The binder covers a broad face of oligo-1,6-glucosidase, an enzyme from a bioreactor metagenome. Strands bearing aromatic and aliphatic side chains make up much of this surface, with helices and more polar loops alongside.

Target sequence: MSHYKHLIRLRKAQPVYAEGTFELILKNHPQVFAYLRKSDTKQVLVLTNLSRNPCQVDLPTRVANKKWQLLSTNTADMPAVAKRLQMQPYDAWVFEEIG

Starting minibinder, 94 residues: DDDDDAAALLAFFALVMPSPRVARRFGRVFGPVMEMVNPYDEAPDRSPEALRALIEELERKKRNTEKSSDPEFKEMMLAILEQRLRALEARERQ

Structure prediction before any mutation:
């Protein structure tokens, strides 16, 4: 069972996943699809590696300088936001802005 | 298993879509896109003809997506299709 029920529960508890404005970032990265979703005073950062190859991600400073908490991931690791990140194949990370 | 990881990524996208309706449409289009592109990502020496055919297929999907009357689906799907096309076109120039 397991992570699908967790993800569904997260969606129900965090309307910002489903609503809010969409802003694409890292538009020129060949492997990464990433965006911000913002409602009211909160933002969610979604980062995904669409490729079978690992990759490096350099986040825009305005994103990297905020405080983020991991909400969900499809990996066993516990990623954290930094200016420079390493993503494994098909990694998907969702962070919520805090403070 | 790479196939399980890709399937987990697709399921993860269903969570982050604006609505269940958008999530279903996204999955129907994006799933096949991943299945077409990911083998090419693993084989950088694929023939120029195979690369061109893939680019043309993604351009067709982009044109079909542009016809949608659903603005949230269009925004997300066009962004992904344009990203994948840009990456493939850069490889074609190499």
């Amino acid at each position: 069972m397991s992570h699908y029920k967790h993800l569904i529960r997260l969606r129900k508890a965090q309307p910002v996943y489903a609503e809010g404005t969409f802003e694409l970032i890292l538009k020129n990265h060949p492997q990464v699809f990433a965006y911000l979703r913002k409602s009211d005073t909160k933002q969610v950062l979604v980062l995904t590696n669409l490729s079978r190859n690992p990759c490096q991600v350099d986040l825009p400073t305005r994103v990297a300088n905020k405080k983020w908490q991991l909400l969900s991931t499809n990996t066993a690791d516990m990623p954290a936001v930094a200016k420079r990140l390493q993503m494994q194949p098909y990694d998907a990370w969702v962070f919520e802005e805090i403070g | 298993d790479d196939d399980d990881d890709a399937a987990a990524l697709l399921a993860f996208f269903a969570l982050v879509m604006p609505s269940p309706r958008v999530a279903r449409r996204f999955g129907r289009v994006f799933g096949p896109v991943m299945e077409m592109v990911n083998p090419y990502d693993e084989a950088p020496d694929r023939s120029p003809e195979a690369l061109r055919a893939l680019i043309e297929e993604l351009e067709r999907k982009k044109r079909n997506t542009e016809k949608s009357s659903d603005p949230e689906f269009k925004e997300m799907m066009l962004a992904i299709l344009e990203q994948r096309l840009r990456a493939l076109e850069a490889r074609e120039r190499q």

All structures and binding changes here are computed, not measured. Mutations are always in the binder, the residues they touch are the target's, and the starting design is our first lead.

What do Pro18 to Asn and Phe30 to Trp do to binding? Pro18, in a loop, grazes target Ala18 and Arg37; Phe30, in helix 2, rests on Leu50.

Result: They greatly impair predicted binding. No reliable pose emerges, so we cannot tell whether a looser loop or a bulkier ring is responsible.

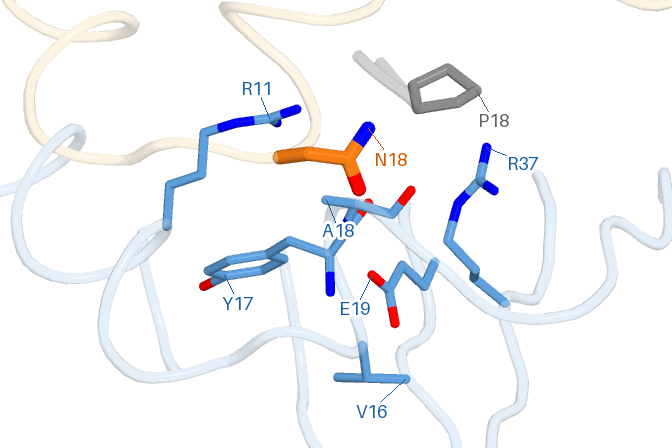
Pro18 to Asn, overlaid on the earlier pose, with the old side chain gray, the new orange, and target residues including Ala18 and Arg37 blue. Throughout, dashed lines are the polar contacts of just the one model drawn; the text follows the consensus of the predictions, so the two can differ.

Is a design with Asp2 to Ser and Val16 to Trp better, worse or the same? In helix 1, Asp2 brushes target Arg52 and Tyr90, while Val16 skims Tyr17, Tyr35, Val46 and Val94.

Result: Worse, by prediction. Its placement is uncertain, though tryptophan may be too large for the space around position 16.

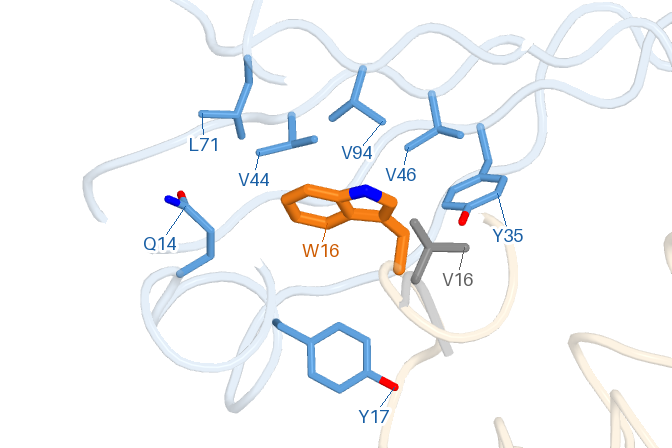
Val16 to Trp among target Tyr17, Tyr35, Val46 and Val94.

How does combining Asp2 to Trp, Leu9 to Val and Asp41 to Asn stack up against the current lead? Asp2 grazes target Arg52 and Tyr90, and Asp41 (helix 2) Ser51 and Asn53. Leu9 (helix 1) nestles against Thr48, Leu50 and Tyr90.

Result: Far behind in predicted binding. There is no dependable pose, but valine may fall short of the patch leucine reaches.

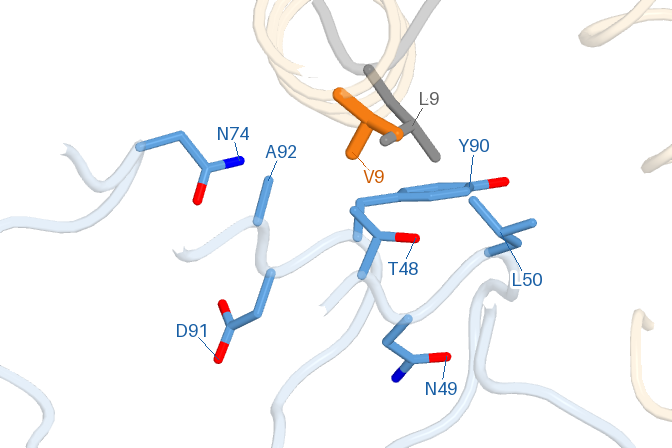
Leu9 to Val beside target Thr48, Leu50 and Tyr90.

How does binding shift, if at all, with Leu9 to Asn and Asn38 to Phe? Leu9 occupies that same patch; Asn38, in helix 2, hydrogen-bonds to target Tyr90 and, through its backbone, Arg52.

Result: The prediction shifts sharply downward. The binder cannot be placed with confidence; burying a polar amide or losing a side-chain hydrogen bond could each be costly.

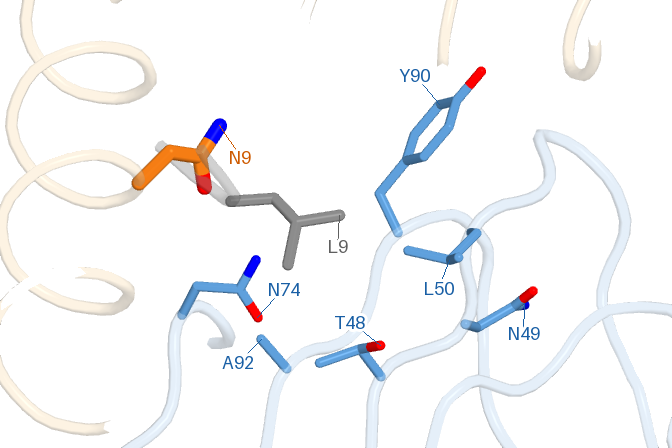
Leu9 to Asn beside target Thr48, Leu50 and Tyr90.

Is binding preserved with Ala6 to Gln? Ala6, in helix 1, lies against target Tyr90.

Result: Preserved and greatly improved, the model predicts, making this the current lead. Gln6 has the same partner, so the contacts do not explain the gain, though a longer side chain may cover more of the ring.

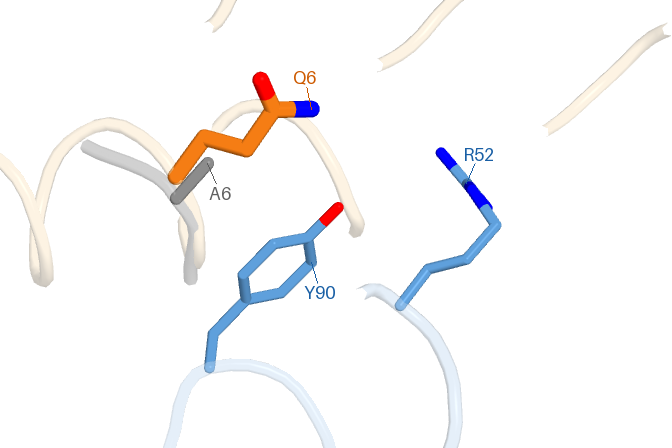
Ala6 to Gln near target Arg52 and Tyr90.

Any binding penalty from Val16 to Ile and Ile80 to Leu? In the current lead, Val16 touches target Tyr17, and Ile80 (helix 4) touches Phe33 and Leu50.

Result: None; it is a predicted bonus, and both carry forward. Ile16 adds Val46, Leu80 keeps only Phe33, and binder Gln6 gains a hydrogen bond to Tyr90. Isoleucine's extra carbon may improve the fit, but neither mutation is tested alone.

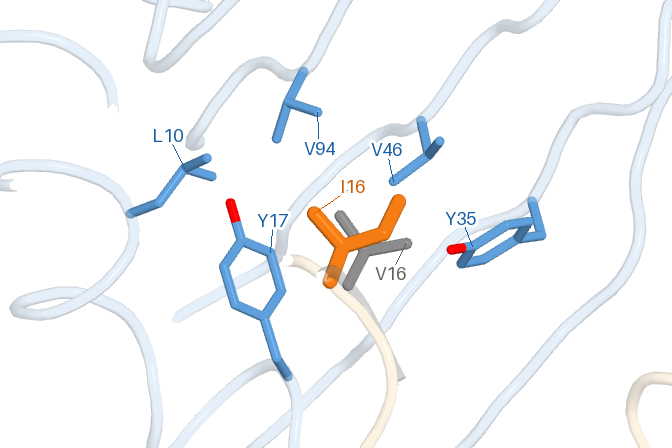
Val16 to Ile near target Tyr17 and Val46.

What do Phe13 to Leu, Glu42 to Lys and Met76 to Phe do to binding? Phe13 (helix 1) sits on target Phe33, Thr48 and Leu50, Glu42 (helix 2) on Arg52, and Met76 (helix 4) on Phe22 and Tyr35.

Result: They severely impair modelled binding. Phe76 adds Phe33, but Leu13 only grazes Thr48, and Lys42 scarcely meets Arg52. Lost aromatic packing and repulsion between positive charges are both plausible causes.

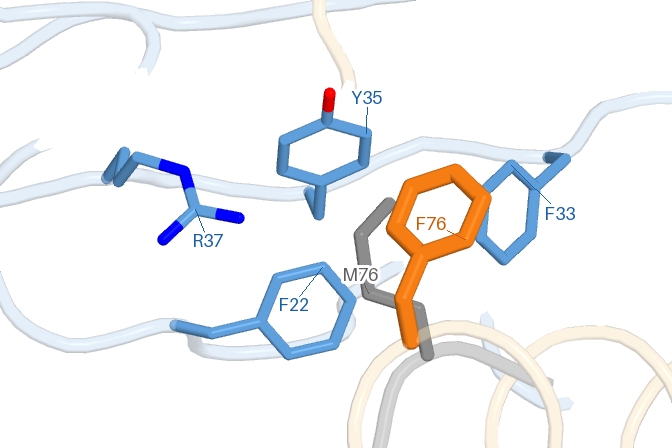
Met76 to Phe against target Phe22, Phe33 and Tyr35.

Is a design with Gly31 to Val and Met76 to Leu better, worse or the same? Gly31, in helix 2, has no steady partner; Met76 rests on target Phe22 and Tyr35.

Result: About the same by prediction, so the current lead stays. Val31 brushes Met1, and Leu76 keeps both partners and adds Phe33. Losses elsewhere, including hydrogen bonds from binder Gln6 and Arg86, may offset this.

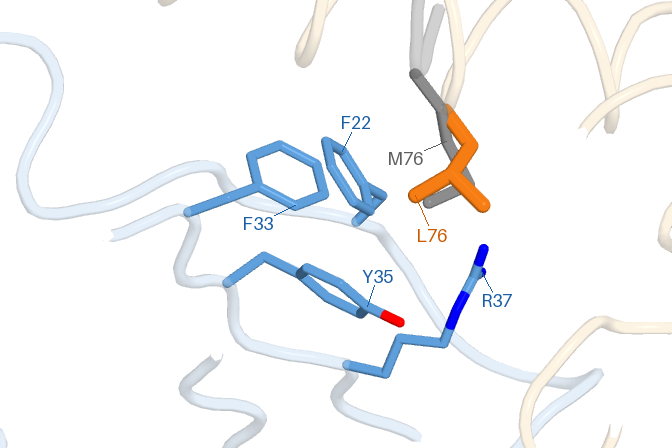
Met76 to Leu against target Phe22, Phe33 and Tyr35.

How does combining Asp2 to Glu, Ile16 to Val and Glu42 to Asp compare with the current lead? Asp2 touches target Arg52 and Tyr90, Ile16 touches Tyr17 and Val46, and Glu42 touches Arg52.

Result: Roughly level in the model, and not adopted. Glu2 forms a salt bridge with Arg52 and a hydrogen bond with Tyr90, and Asp42 bonds to Asn53. Looser packing by Val16 may cancel these gains.

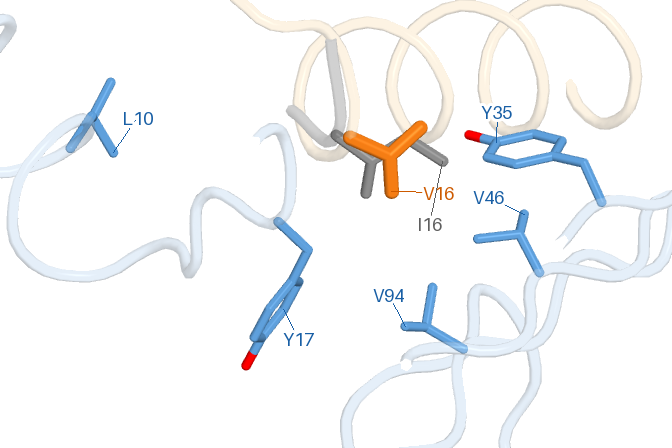
Ile16 to Val near target Tyr17, Val46 and Val94.

Does binding shift with Asn38 to Asp? In the current lead, Asn38 only skims target Leu50, Ser51, Arg52 and Tyr90.

Result: Predicted binding shifts downward. Asp38 hydrogen-bonds to Ser51 and the Arg52 backbone, but binder Asp2 and Glu42 lose their packing against Arg52. The new bonds may not repay that loss and the cost of stripping water from a charge.

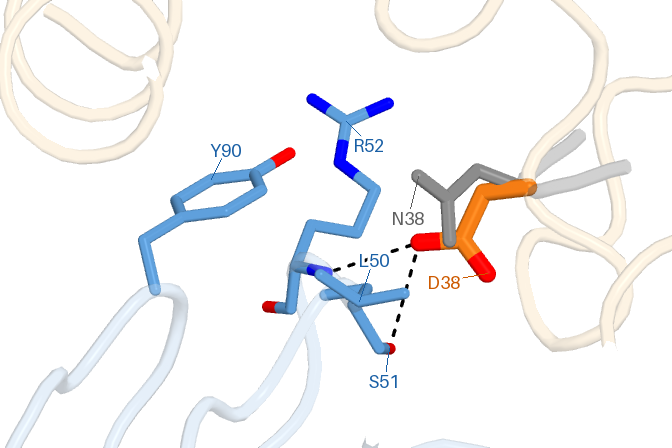
Asn38 to Asp beside target Ser51 and Arg52.

Is binding preserved with Glu42 to Asn and Glu72 to Ser? Glu42 leans on target Arg52; Glu72, in helix 4, grazes Ala18.

Result: No, it is predicted to fall steeply. Without a trustworthy pose the cause is unclear, although the design gives up a negative charge beside Arg52.

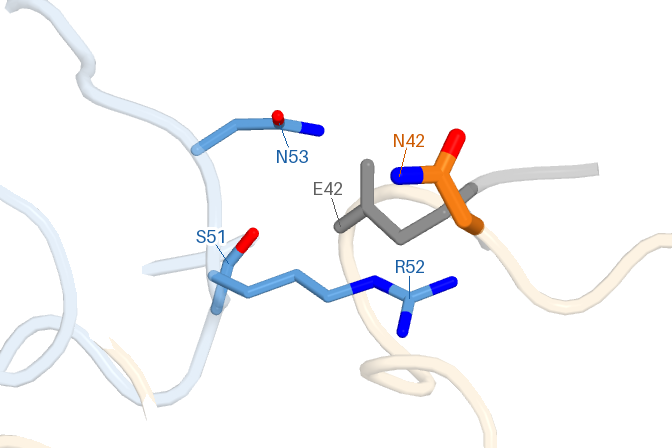
Glu42 to Asn, overlaid on the earlier pose, near target Ser51, Arg52 and Asn53.

Any binding penalty from Asp2 to Asn and Gln83 to Asn? Asp2 touches target Arg52 and Tyr90. Gln83, in helix 4, lies on Phe33 and hydrogen-bonds to the backbones of Leu26 and Val32.

Result: Yes, a large predicted penalty. Asn2 loses Arg52 and Asn83 loses Leu26, with their other partners retained. Charge may matter at the first position, and reach at the second.

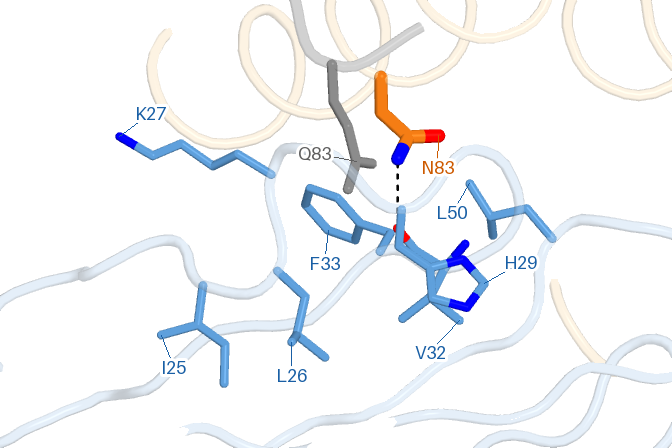
Gln83 to Asn near target Leu26, Val32 and Phe33.

What do Asp5 to Ser, Leu9 to Lys and Phe12 to Trp do to binding? Along helix 1, Asp5 touches target Tyr90; Leu9 meets Thr48, Leu50 and Tyr90; and Phe12 covers Ser72, Thr73, Asn74, Ala92 and Val94.

Result: They greatly impair computed binding. No convincing pose is found. Lysine would put a charge in a largely nonpolar patch, and tryptophan may crowd its site.

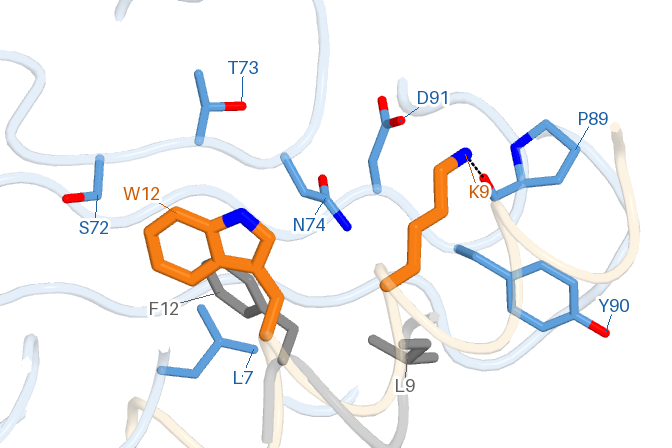
Phe12 to Trp and Leu9 to Lys near target Ser72, Asn74 and Tyr90.

Is a design with Leu15 to Tyr and Ile16 to Trp better, worse or the same? At the end of helix 1, Leu15 contacts target Leu7, and Ile16 contacts Tyr17 and Val46.

Result: Far worse, by prediction. The pose is unresolved, as with the earlier Trp16 design, which again suggests limited room there.

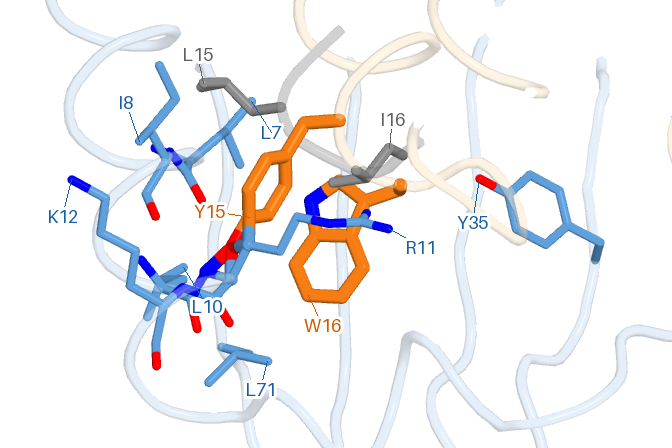
Ile16 to Trp and Leu15 to Tyr near target Leu7, Arg11 and Tyr35.

How does combining Asp2 to Glu, Asp5 to Gly and Ala8 to Arg stack up? Both aspartates touch target Tyr90, Asp2 also touches Arg52, and Ala8, in helix 1, has no lasting contact.

Result: Ahead in predicted binding, so this becomes the current lead. Glu2 forms a salt bridge with Arg52, Gly5 hardly meets Tyr90, and Arg8 hydrogen-bonds to the Asn74 side chain and the backbones of Asn74 and Pro89. Glu2 also appears in a design that comes out level, so arginine's long reach is a tempting explanation, though nothing isolates it.

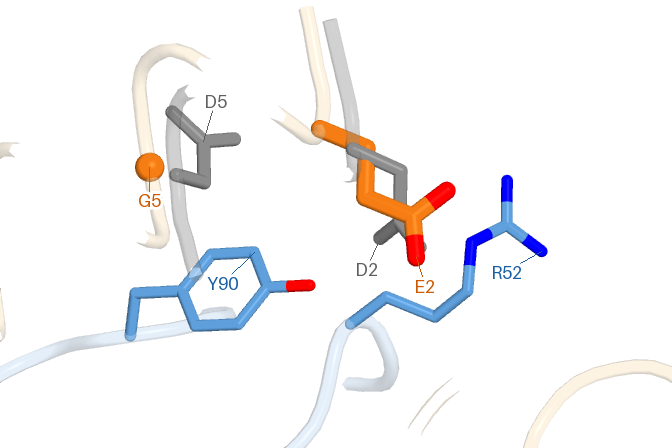
Asp2 to Glu and Asp5 to Gly beside target Arg52 and Tyr90.

How does binding shift, if at all, with Met34 to Val and Asn38 to Asp? Met34, in helix 2, spans target Leu50 and Tyr90; Asn38 now hydrogen-bonds to Tyr90.

Result: It shifts downward in the model. Val34 only brushes Leu50, and Asp38 turns to Ser51 and the Arg52 backbone. Both leave Tyr90, which may explain the drop, although Asp38 alone sets back the previous lead.

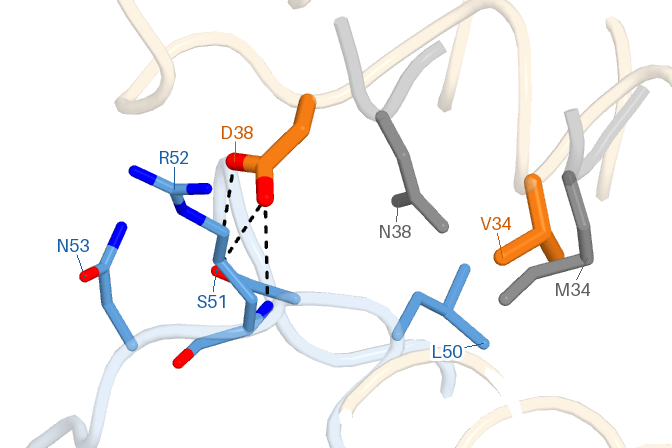
Asn38 to Asp and Met34 to Val, with the old binder overlaid on the new pose, near target Leu50, Ser51 and Arg52.

Is binding preserved with Gly31 to Val, Met34 to Val and Glu75 to Leu? Gly31 lacks a steady partner, Met34 spans target Leu50 and Tyr90, and Glu75, in helix 4, rests on Phe22.

Result: No, predicted binding is greatly reduced. There is no secure pose to explain why; two valines, which favor helices only weakly, might unsettle helix 2.

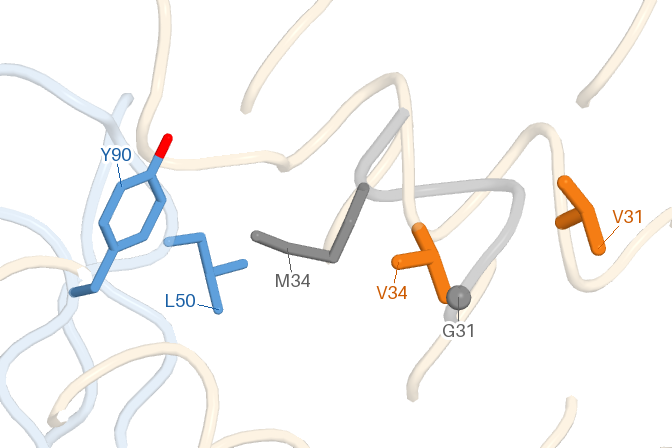
Met34 to Val and Gly31 to Val, overlaid on the earlier pose, with target Leu50 and Tyr90.

Any binding penalty from Gly31 to Val and Ala87 to Val? Gly31 makes no regular contact; Ala87, in helix 4, touches target Pro30.

Result: None is predicted, and no bonus either, so the current lead stays. Val31 meets Met1 and Val87 keeps Pro30, suggesting that these sites accept a little more bulk without rewarding it.

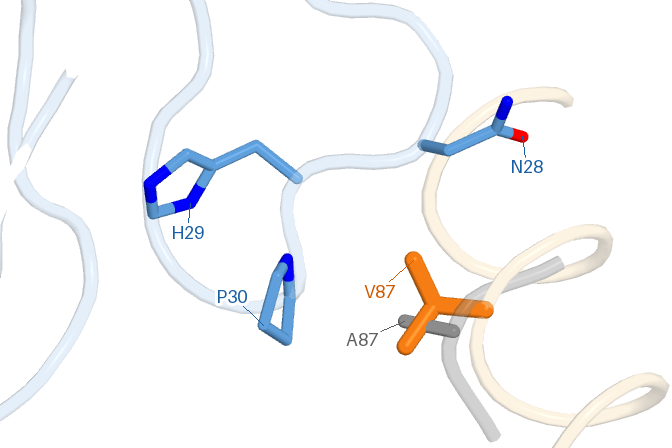
Ala87 to Val near target Asn28, His29 and Pro30.

What do Leu15 to Gln and Met34 to Val do to binding? The backbone of Leu15 hydrogen-bonds to target Arg11; Met34 spans Leu50 and Tyr90.

Result: They impair predicted binding. Gln15 has no steady contact, Val34 keeps only Leu50, and binder Leu10 and Ala14 leave target Tyr4. Every Val34 design falls behind, suggesting that methionine's length matters, but each carries other mutations.

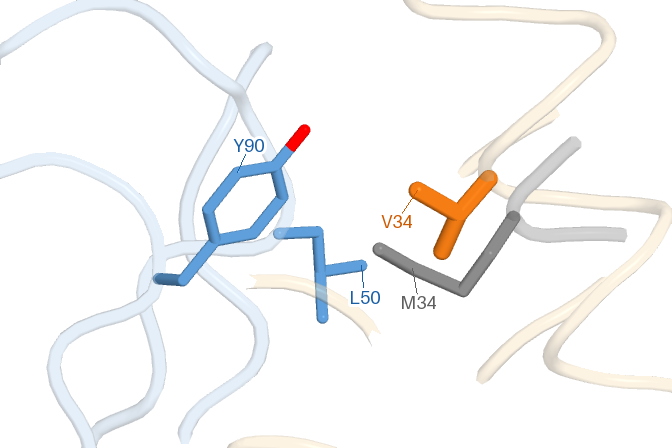
Met34 to Val beside target Leu50 and Tyr90.

The best design overall combines Asp2 to Glu, Asp5 to Gly, Ala6 to Gln, Ala8 to Arg, Val16 to Ile and Ile80 to Leu. It is predicted to bind far better than the start, with a confidently modelled interface.

Final sequence: DEDDGQARLLAFFALIMPSPRVARRFGRVFGPVMEMVNPYDEAPDRSPEALRALIEELERKKRNTEKSSDPEFKEMMLALLEQRLRALEARERQ

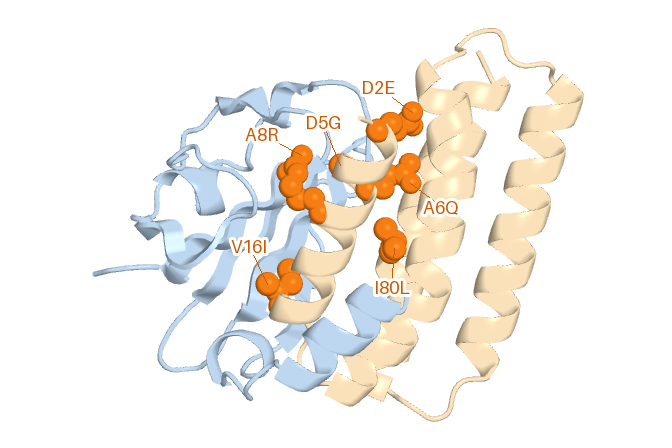
The final complex, with the target pale blue, the binder pale orange and side chains that differ from the start as orange spheres.

So what does this target want? The predictions favor a hydrophobic core of closely fitted side chains: binder Leu9, Phe13, Phe30 and Met34 around target Leu50, Phe12 over Ala92 and Val94, and a medium-sized residue such as Ile16 against Tyr17. On helix 4, binder Met76 and Leu80 cover target Phe22, Tyr35 and Phe33, with leucine apparently acceptable at 76.

Around that core, they favor long polar side chains. Binder Gln6 against target Tyr90 is the one gain traced to a single mutation. Combined mutations point to acidic residues at binder positions 2 and 42 beside target Arg52, Arg8 reaching Asn74 and Pro89, and Gln83 bridging the backbones of Leu26 and Val32.

They disfavor aspartate in place of binder Asn38, despite its added hydrogen bonds. Less certainly, because other mutations come along, they argue against tryptophan at 16, small or polar residues at 9, shorter side chains at 13, 34 or 83, and removing negative charge near target Arg52.